Shaping a nanobody against a Rehaibacterium terrae protein

A tryptophan, the only one in the target's sequence, sits in a strand at the site this nanobody approaches, among other strands and a neighbouring helix. The target is the protein required for attachment to host cells from Rehaibacterium terrae, or possibly one domain of it. Every structure and outcome here is computed, and no affinity has been measured.

Target sequence: MKRTWILVANRTHARLFMGCEGDDAVAELDAFVNPGAAQMPCPRHAPGTVHPQTEARFARRFALMLDAVLDQGRVERRYDRLLLAAPTPFLDVLRDSLSTPVRRKLVGECDSDLITLTPPEIAARLCPRLKAIA

Starting nanobody: QVQLVESGGGLVQPGGRLRLSCAASGFIRLFGGRQWYRQSPGTERELVAAIRTFEGTTDYGDSVKGRFTISRDNAKTTVYLEMNSLKPEDTATYYCSAKTIWGEYWGRGTQVTVSS

Co-folded model of the target and the binder:
Amino acid sequence: MKRTWILVANRTHARLFMGCEGDDAVAELDAFVNPGAAQMPCPRHAPGTVHPQTEARFARRFALMLDAVLDQGRVERRYDRLLLAAPTPFLDVLRDSLSTPVRRKLVGECDSDLITLTPPEIAARLCPRLKAIA
Amino acid sequence: QVQLVESGGGLVQPGGRLRLSCAASGFIRLFGGRQWYRQSPGTERELVAAIRTFEGTTDYGDSVKGRFTISRDNAKTTVYLEMNSLKPEDTATYYCSAKTIWGEYWGRGTQVTVSS
Repeated sequence: MKRTWILVANRTHARLFMGCEGDDAVAELDAFVNPGAAQMPCPRHAPGTVHPQTEARFARRFALMLDAVLDQGRVERRYDRLLLAAPTPFLDVLRDSLSTPVRRKLVGECDSDLITLTPPEIAARLCPRLKAIA
Repeated sequence: QVQLVESGGGLVQPGGRLRLSCAASGFIRLFGGRQWYRQSPGTERELVAAIRTFEGTTDYGDSVKGRFTISRDNAKTTVYLEMNSLKPEDTATYYCSAKTIWGEYWGRGTQVTVSS
């Protein structure tokens, strides 16, 4: 049975799941926050608003950290297949930040921000995609 | 390495209140959920409260339902335990924990003493 990791992320948070392996269920393994999230502006253009270049830099750094987590799982042989779910443009940043060995595990993508969904809702959205690939 | 750090314990009179904090010190790891356990000398650790990081769903031990509230901050890096209507039976060392596929993480504990 192929083990599948599912990374659900946006610019500020990420959630790591395992599942969709013959059932329509996922289990949450871990979760992460972008260190730059505390510097994200609350209202648009409020005093102390972070520049777009700084936001892009924080997004790239977060994506590289997420690759390191995924690579550690790969080295430890914890998964065979990887699915990404994130909104564009962060999805592009994330995909482009993956190291070659991790990228080889990538079997699909979902261009949506699913960070607030429950595990059953995430499974309902993503597990059918993995069945279609198999 | 991720460390869970508890704070906010102390000595309080019966009927008093305390707020405990659990932070993942110096790291960005949030975990899928966090739990508070407590232990008195000569007893096994017992679950006090649990919260899931993103859904925010909670669970409580029977002996604390209605008196204790678990929550987390907006960034989800810190988990709190609000303890109201404290009783001498609540005297224990309180531990924060998180379980992952990499292992279980435990803090060193914070002492809560409820006494006249």

Numbering runs sequentially along each chain, with no antibody scheme. All swaps are in the binder, and each mutant is built on the best design so far and compared with it.

1. I28->F changes a CDR1 residue that lies against target V33, P35 and M65 and makes a backbone hydrogen bond with V33. The swap is expected to strengthen the complex greatly, and it is carried forward. The ring keeps that bond and extends to target F32 and to F62, L66 and V69 on the helix. It probably fills a hydrophobic hollow that isoleucine only partly occupies, outweighing the loss of the salt bridge from binder R52 to target E28.

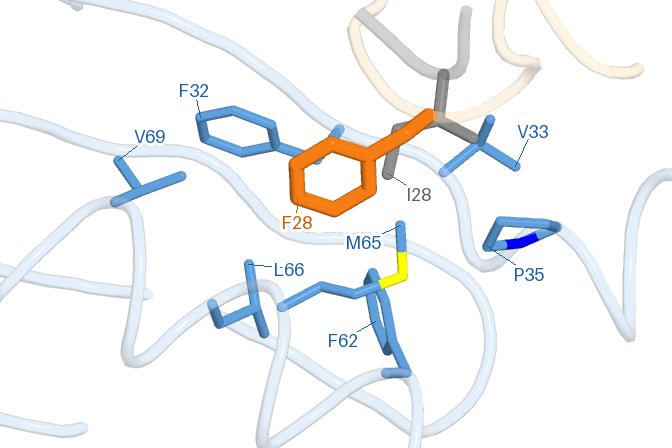
I28->F near target F32, F62, M65, L66 and V69, with the old side chain gray, the new one orange and target residues blue. Dashes in these pictures mark polar contacts in a single prediction; only those that persist from model to model count as bonds in the text.

2. R29->L replaces a CDR1 arginine that rests on target D30 and F32 and forms a salt bridge with D30. The prediction puts this mutant far below the best design so far, so arginine stays. No reliable binding arrangement emerges, leaving no new contacts to read. Leucine may leave the target's carboxylate covered but without a polar partner.

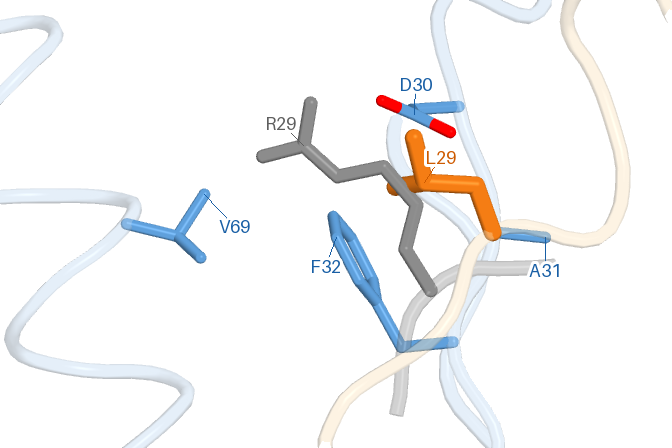
R29->L near target D30, A31 and F32.

3. W102->K alters a CDR3 tryptophan touching target W5, V69 and Q72. In the model, this mutant seems to bind about as strongly as the best design so far, and it is not adopted. Lysine only grazes target Q72. Since the ring's contacts go at little cost, I infer that they contribute little in this design.

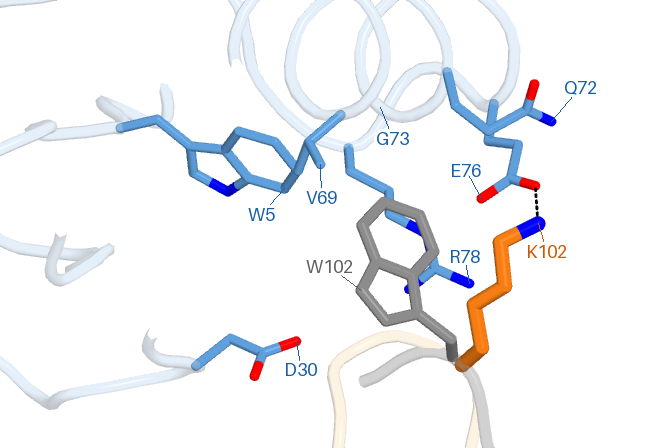
W102->K near target W5, V69, Q72 and E76.

4. F27->R + G32->V changes two lightly engaged CDR1 residues: F27 brushes target V33, P35 and Q39, and G32 skims target D30 and A31. The pair is a predicted gain for binding, and both swaps are kept. R27 remains peripheral, while V32 settles onto the target strand at E28, L29 and D30. That added packing is the likelier explanation, though neither swap is tested alone.

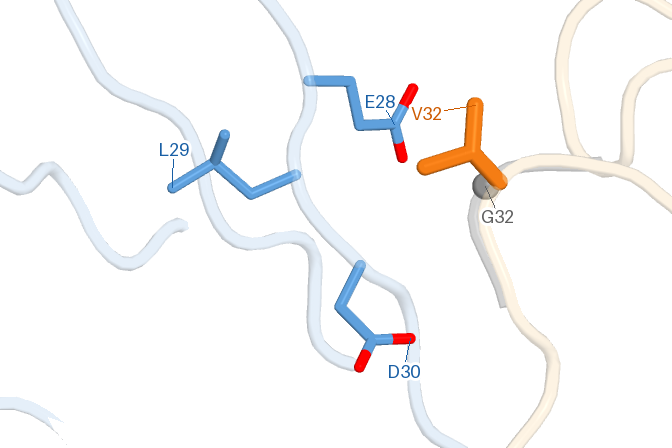
G32->V near target E28, L29 and D30.

5. R29->H + F31->G + V32->F reworks CDR1. Binder R29 has its salt bridge to target D30, F31 hydrogen-bonds through its backbone to target D30 and A31, and V32 covers target E28, L29 and D30. I'd call the trio a predicted winner, and it becomes the best design so far. H29 hydrogen-bonds to target D30, G31 retains the backbone bonds, and binder F32 covers the same stretch as valine did. In CDR3, I101 gains backbone hydrogen bonds to target L29 and D30. The two loops may now sit more snugly along the strand, but no single swap can take the credit.

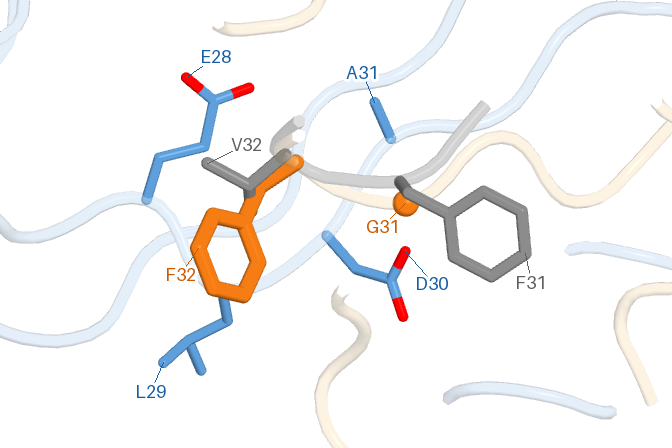
V32->F and F31->G near target E28, L29, D30 and A31.

6. L30->F + I101->V involves both loops. Binder L30 contacts target A31, F32 and V33, pairing backbones with A31, while I101 contacts target W5, L29 and D30 and makes backbone hydrogen bonds to L29, D30 and R78. The combination is expected to weaken the complex and is set aside. V101 preserves its predecessor's contacts and adds target L16. F30 keeps the backbone bond but packs only against V33, so I suspect the ring fits this spot less well than leucine.

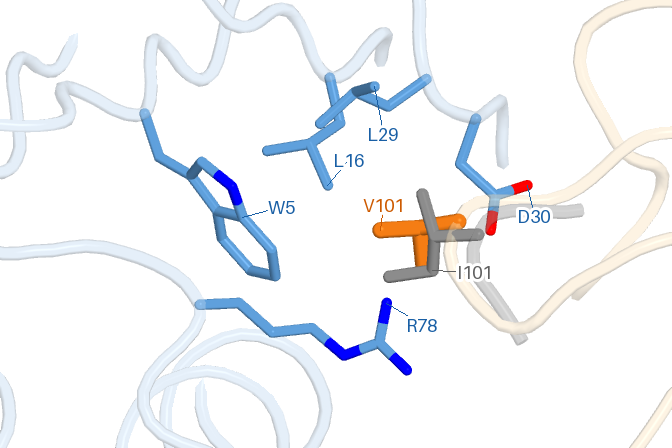
I101->V near target W5, L16, L29 and R78.

7. T100->S + I101->V trims two CDR3 residues: T100, which only brushes target L29 and D30, and I101, seated on target W5, L29 and D30. The calculation places the mutant level with the best design so far, which stands. S100 is just as marginal, and V101 holds the same packing and backbone bonds as isoleucine. Valine thus appears tolerated, which points to L30->F as the trouble in mutant 6.

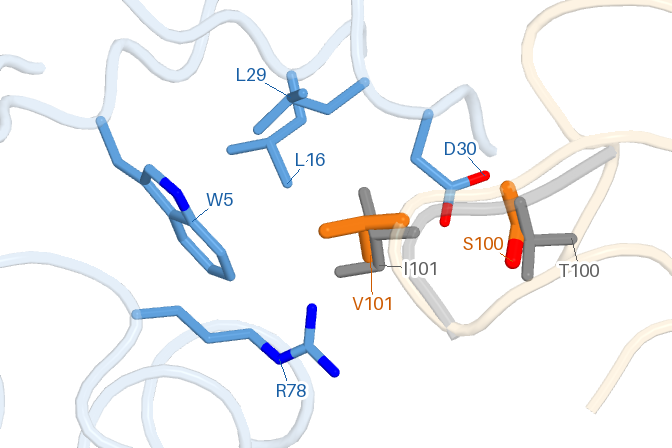
I101->V and T100->S near target W5, L29, D30 and R78.

8. F28->N + L30->V + I101->P replaces the ring in the target's hydrophobic hollow, the leucine against target A31, F32 and V33, and the isoleucine bonded to target L29. This mutant seems, by prediction, to bind far less strongly, and it is dropped. The model finds no convincing complex. Asparagine brings a polar group to an oily surface, valine shortens the reach, and proline has no backbone NH to donate; any of these could be responsible.

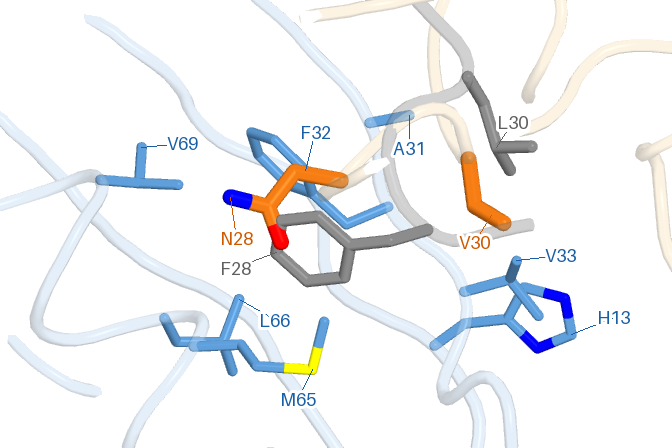
F28->N and L30->V, laid onto the earlier design's pose, near target A31, F32, V33 and M65.

9. F28->I + T100->Y restores the original residue where phenylalanine reaches the target helix, and enlarges the threonine skimming target L29 and D30. It is a large predicted loss for binding and is not kept. I28 no longer reaches target F62, L66 or V69, which mirrors mutant 1. Y100 adds no real contact, and binder I101 loses its bonds to target D30 and R78, so the tyrosine may share the blame.

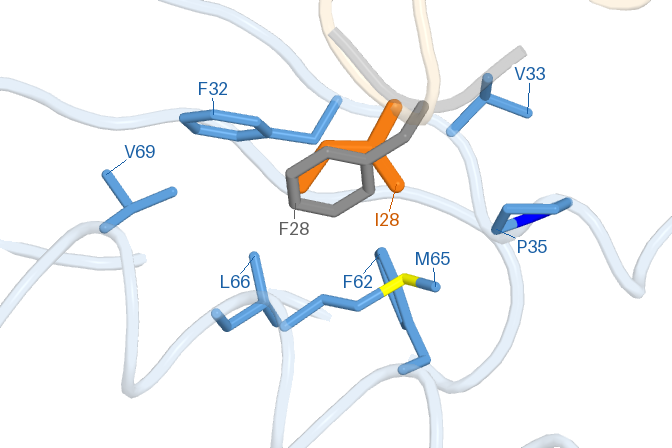
F28->I near target F62, M65, L66 and V69.

10. R27->L + F28->W + I101->E changes an arginine grazing target V33, N34, P35 and A38, the phenylalanine in the hollow, and the isoleucine on target W5, L29 and D30. I'd call it a heavy loser in the prediction, and the best design so far stays. L27 makes no lasting contact, W28 keeps its backbone bond but packs only on target P35, and E101 holds only target L29. The indole may be too bulky for the hollow, and glutamate is probably unwelcome beside target D30.

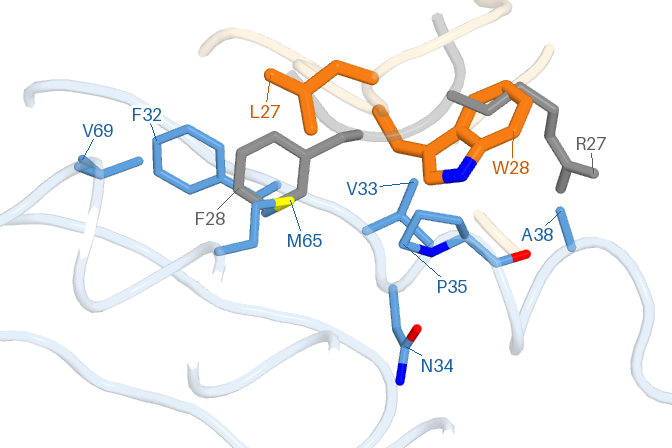
F28->W and R27->L near target V33, N34, P35 and M65.

11. F28->V + L30->M + G31->Y alters the CDR1 stretch whose backbone bonds to target D30, A31 and V33 and whose side chains at 28 and 30 flank target F32. These swaps are expected to weaken the complex severely and are discarded. No dependable pose results. Valine likely underfills the hollow, but the effects of methionine and tyrosine cannot be separated from that.

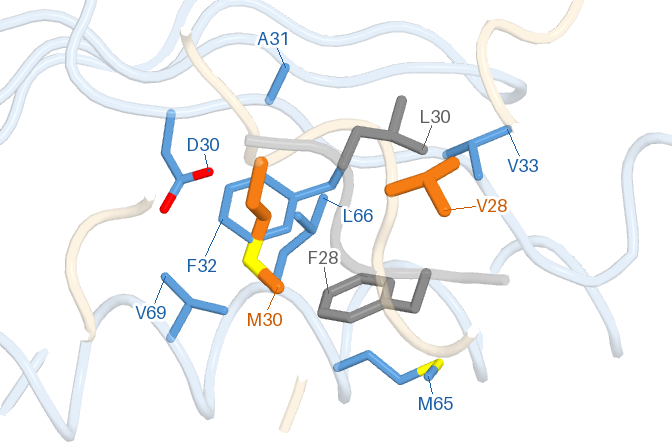
L30->M and F28->V, laid onto the earlier design's pose, near target A31, F32, V33 and M65.

12. G31->F + F32->G + T100->S returns two CDR1 positions to their starting residues and shortens the threonine near target L29 and D30. Beforehand, G31 bonds to target D30 and A31, and binder F32 covers target E28, L29 and D30. The computed ranking falls below the best design so far, so none is retained. G32 hardly meets the strand, F31 loses the D30 bond, and binder I101 loses its backbone pairing with target L29. As T100->S appeared harmless in mutant 7, the CDR1 pair is the likely cause.

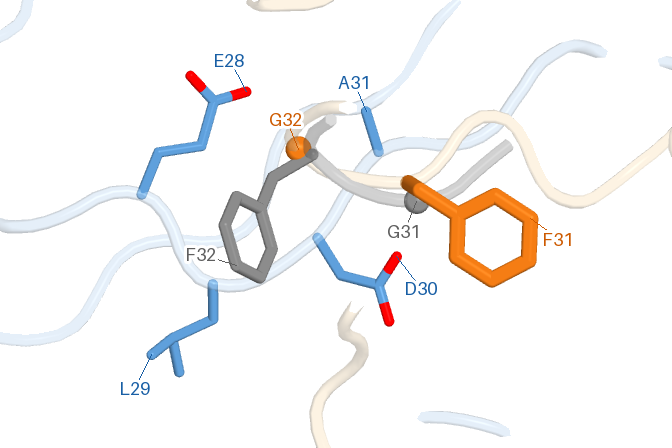
F32->G and G31->F near target E28, L29, D30 and A31.

13. F54->G removes a CDR2 ring lying against target H13, R15, A31 and I115. The modelled mutant seems to bind far less strongly, and phenylalanine stays. No credible complex is found. This lone swap suggests the ring is a second anchor, although glycine might also loosen the loop.

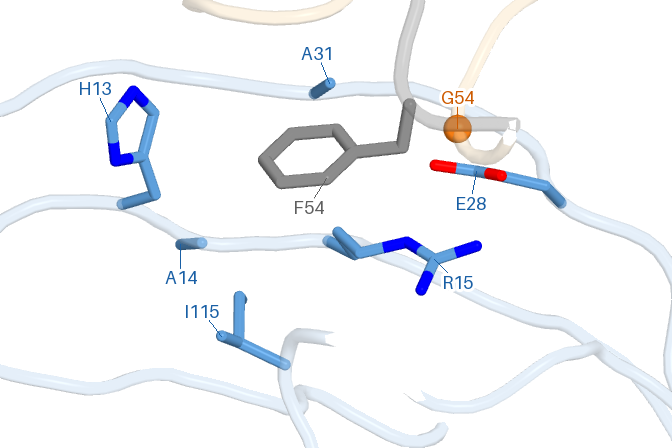
F54->G, laid onto the earlier design's pose, near target H13, R15, A31 and I115.

14. F28->Y + T100->Y adds a hydroxyl to the ring in the hollow and replaces the threonine at the fringe of target L29 and D30. The pair is a large predicted loss for binding and is left behind. Y28 still touches target F32, P35 and M65 but misses F62, L66 and V69, perhaps because its hydroxyl resists burial. Y100 again contributes little contact, and its own cost remains unknown.

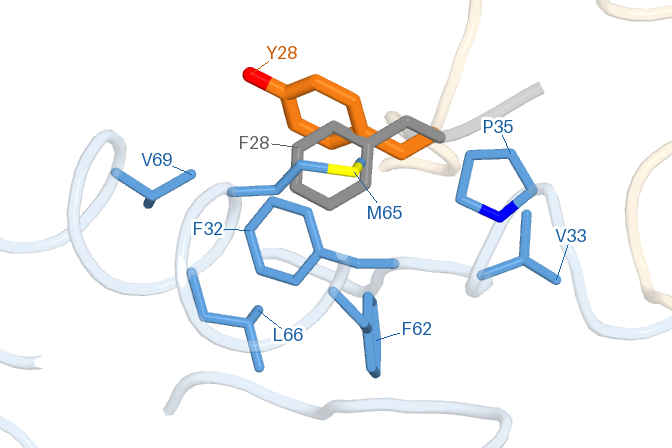
F28->Y near target F32, F62, M65, L66 and V69.

15. F28->T puts a small polar residue in place of the ring spanning target F32, P35 and the helix. I'd call it a predicted loser, and phenylalanine remains. T28 keeps the backbone bond to target V33 but packs only on M65, probably leaving the hollow largely empty. The drop is milder than in mutants 9 and 14, hinting that Y100 carries a penalty there.

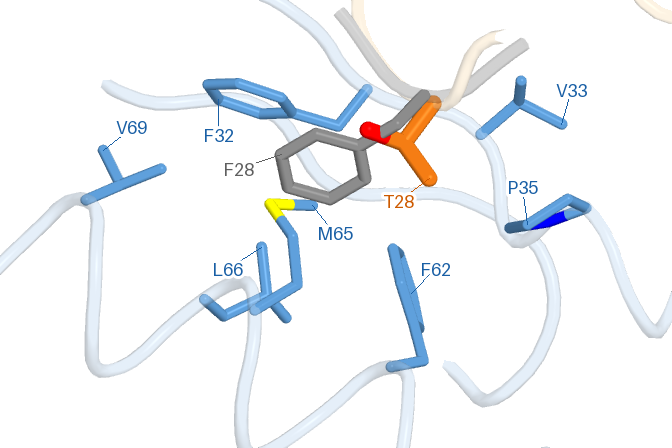
F28->T near target V33, F62, M65, L66 and V69.

The best design overall is mutant 5, which differs from the start by F27->R + I28->F + R29->H + F31->G + G32->F. It is predicted to bind far better than the starting nanobody, with a confidently modelled interface.

Final nanobody: QVQLVESGGGLVQPGGRLRLSCAASGRFHLGFGRQWYRQSPGTERELVAAIRTFEGTTDYGDSVKGRFTISRDNAKTTVYLEMNSLKPEDTATYYCSAKTIWGEYWGRGTQVTVSS

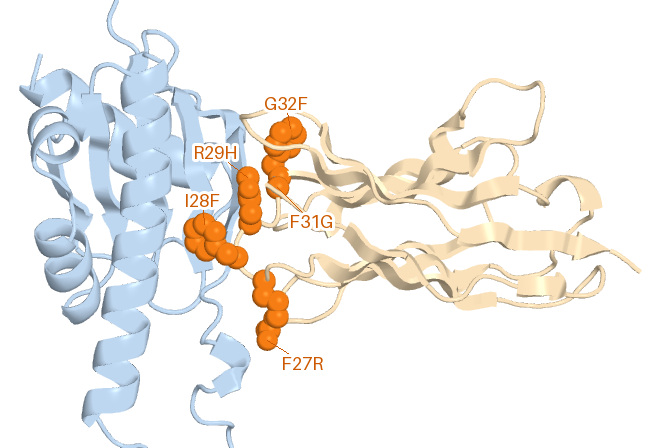
The whole final complex, with the target pale blue, the binder pale orange and side chains that differ from the start as orange spheres.

The predictions favor a binder that pairs the backbones of CDR1 and CDR3 with the target strand from L29 to V33 and sets an aromatic anchor on either side. One is phenylalanine at binder 28, in the hollow lined by target F32, F62, M65, L66 and V69; every smaller, bulkier or more polar alternative fares worse, though most come with other swaps. The other is phenylalanine at binder 54, against target H13, R15, A31 and I115.

Along the strand, they favor a polar partner for target D30 at binder 29, either histidine or arginine, followed by leucine at 30, glycine at 31 and a hydrophobic side chain at 32. Isoleucine or valine suits binder 101, while 102 appears forgiving where tested. Leucine at 29 and glycine at 54 are the clearest things to avoid. Phenylalanine at 30, tyrosine at 100 and proline or glutamate at 101 are also suspect, on the weaker evidence of combined swaps.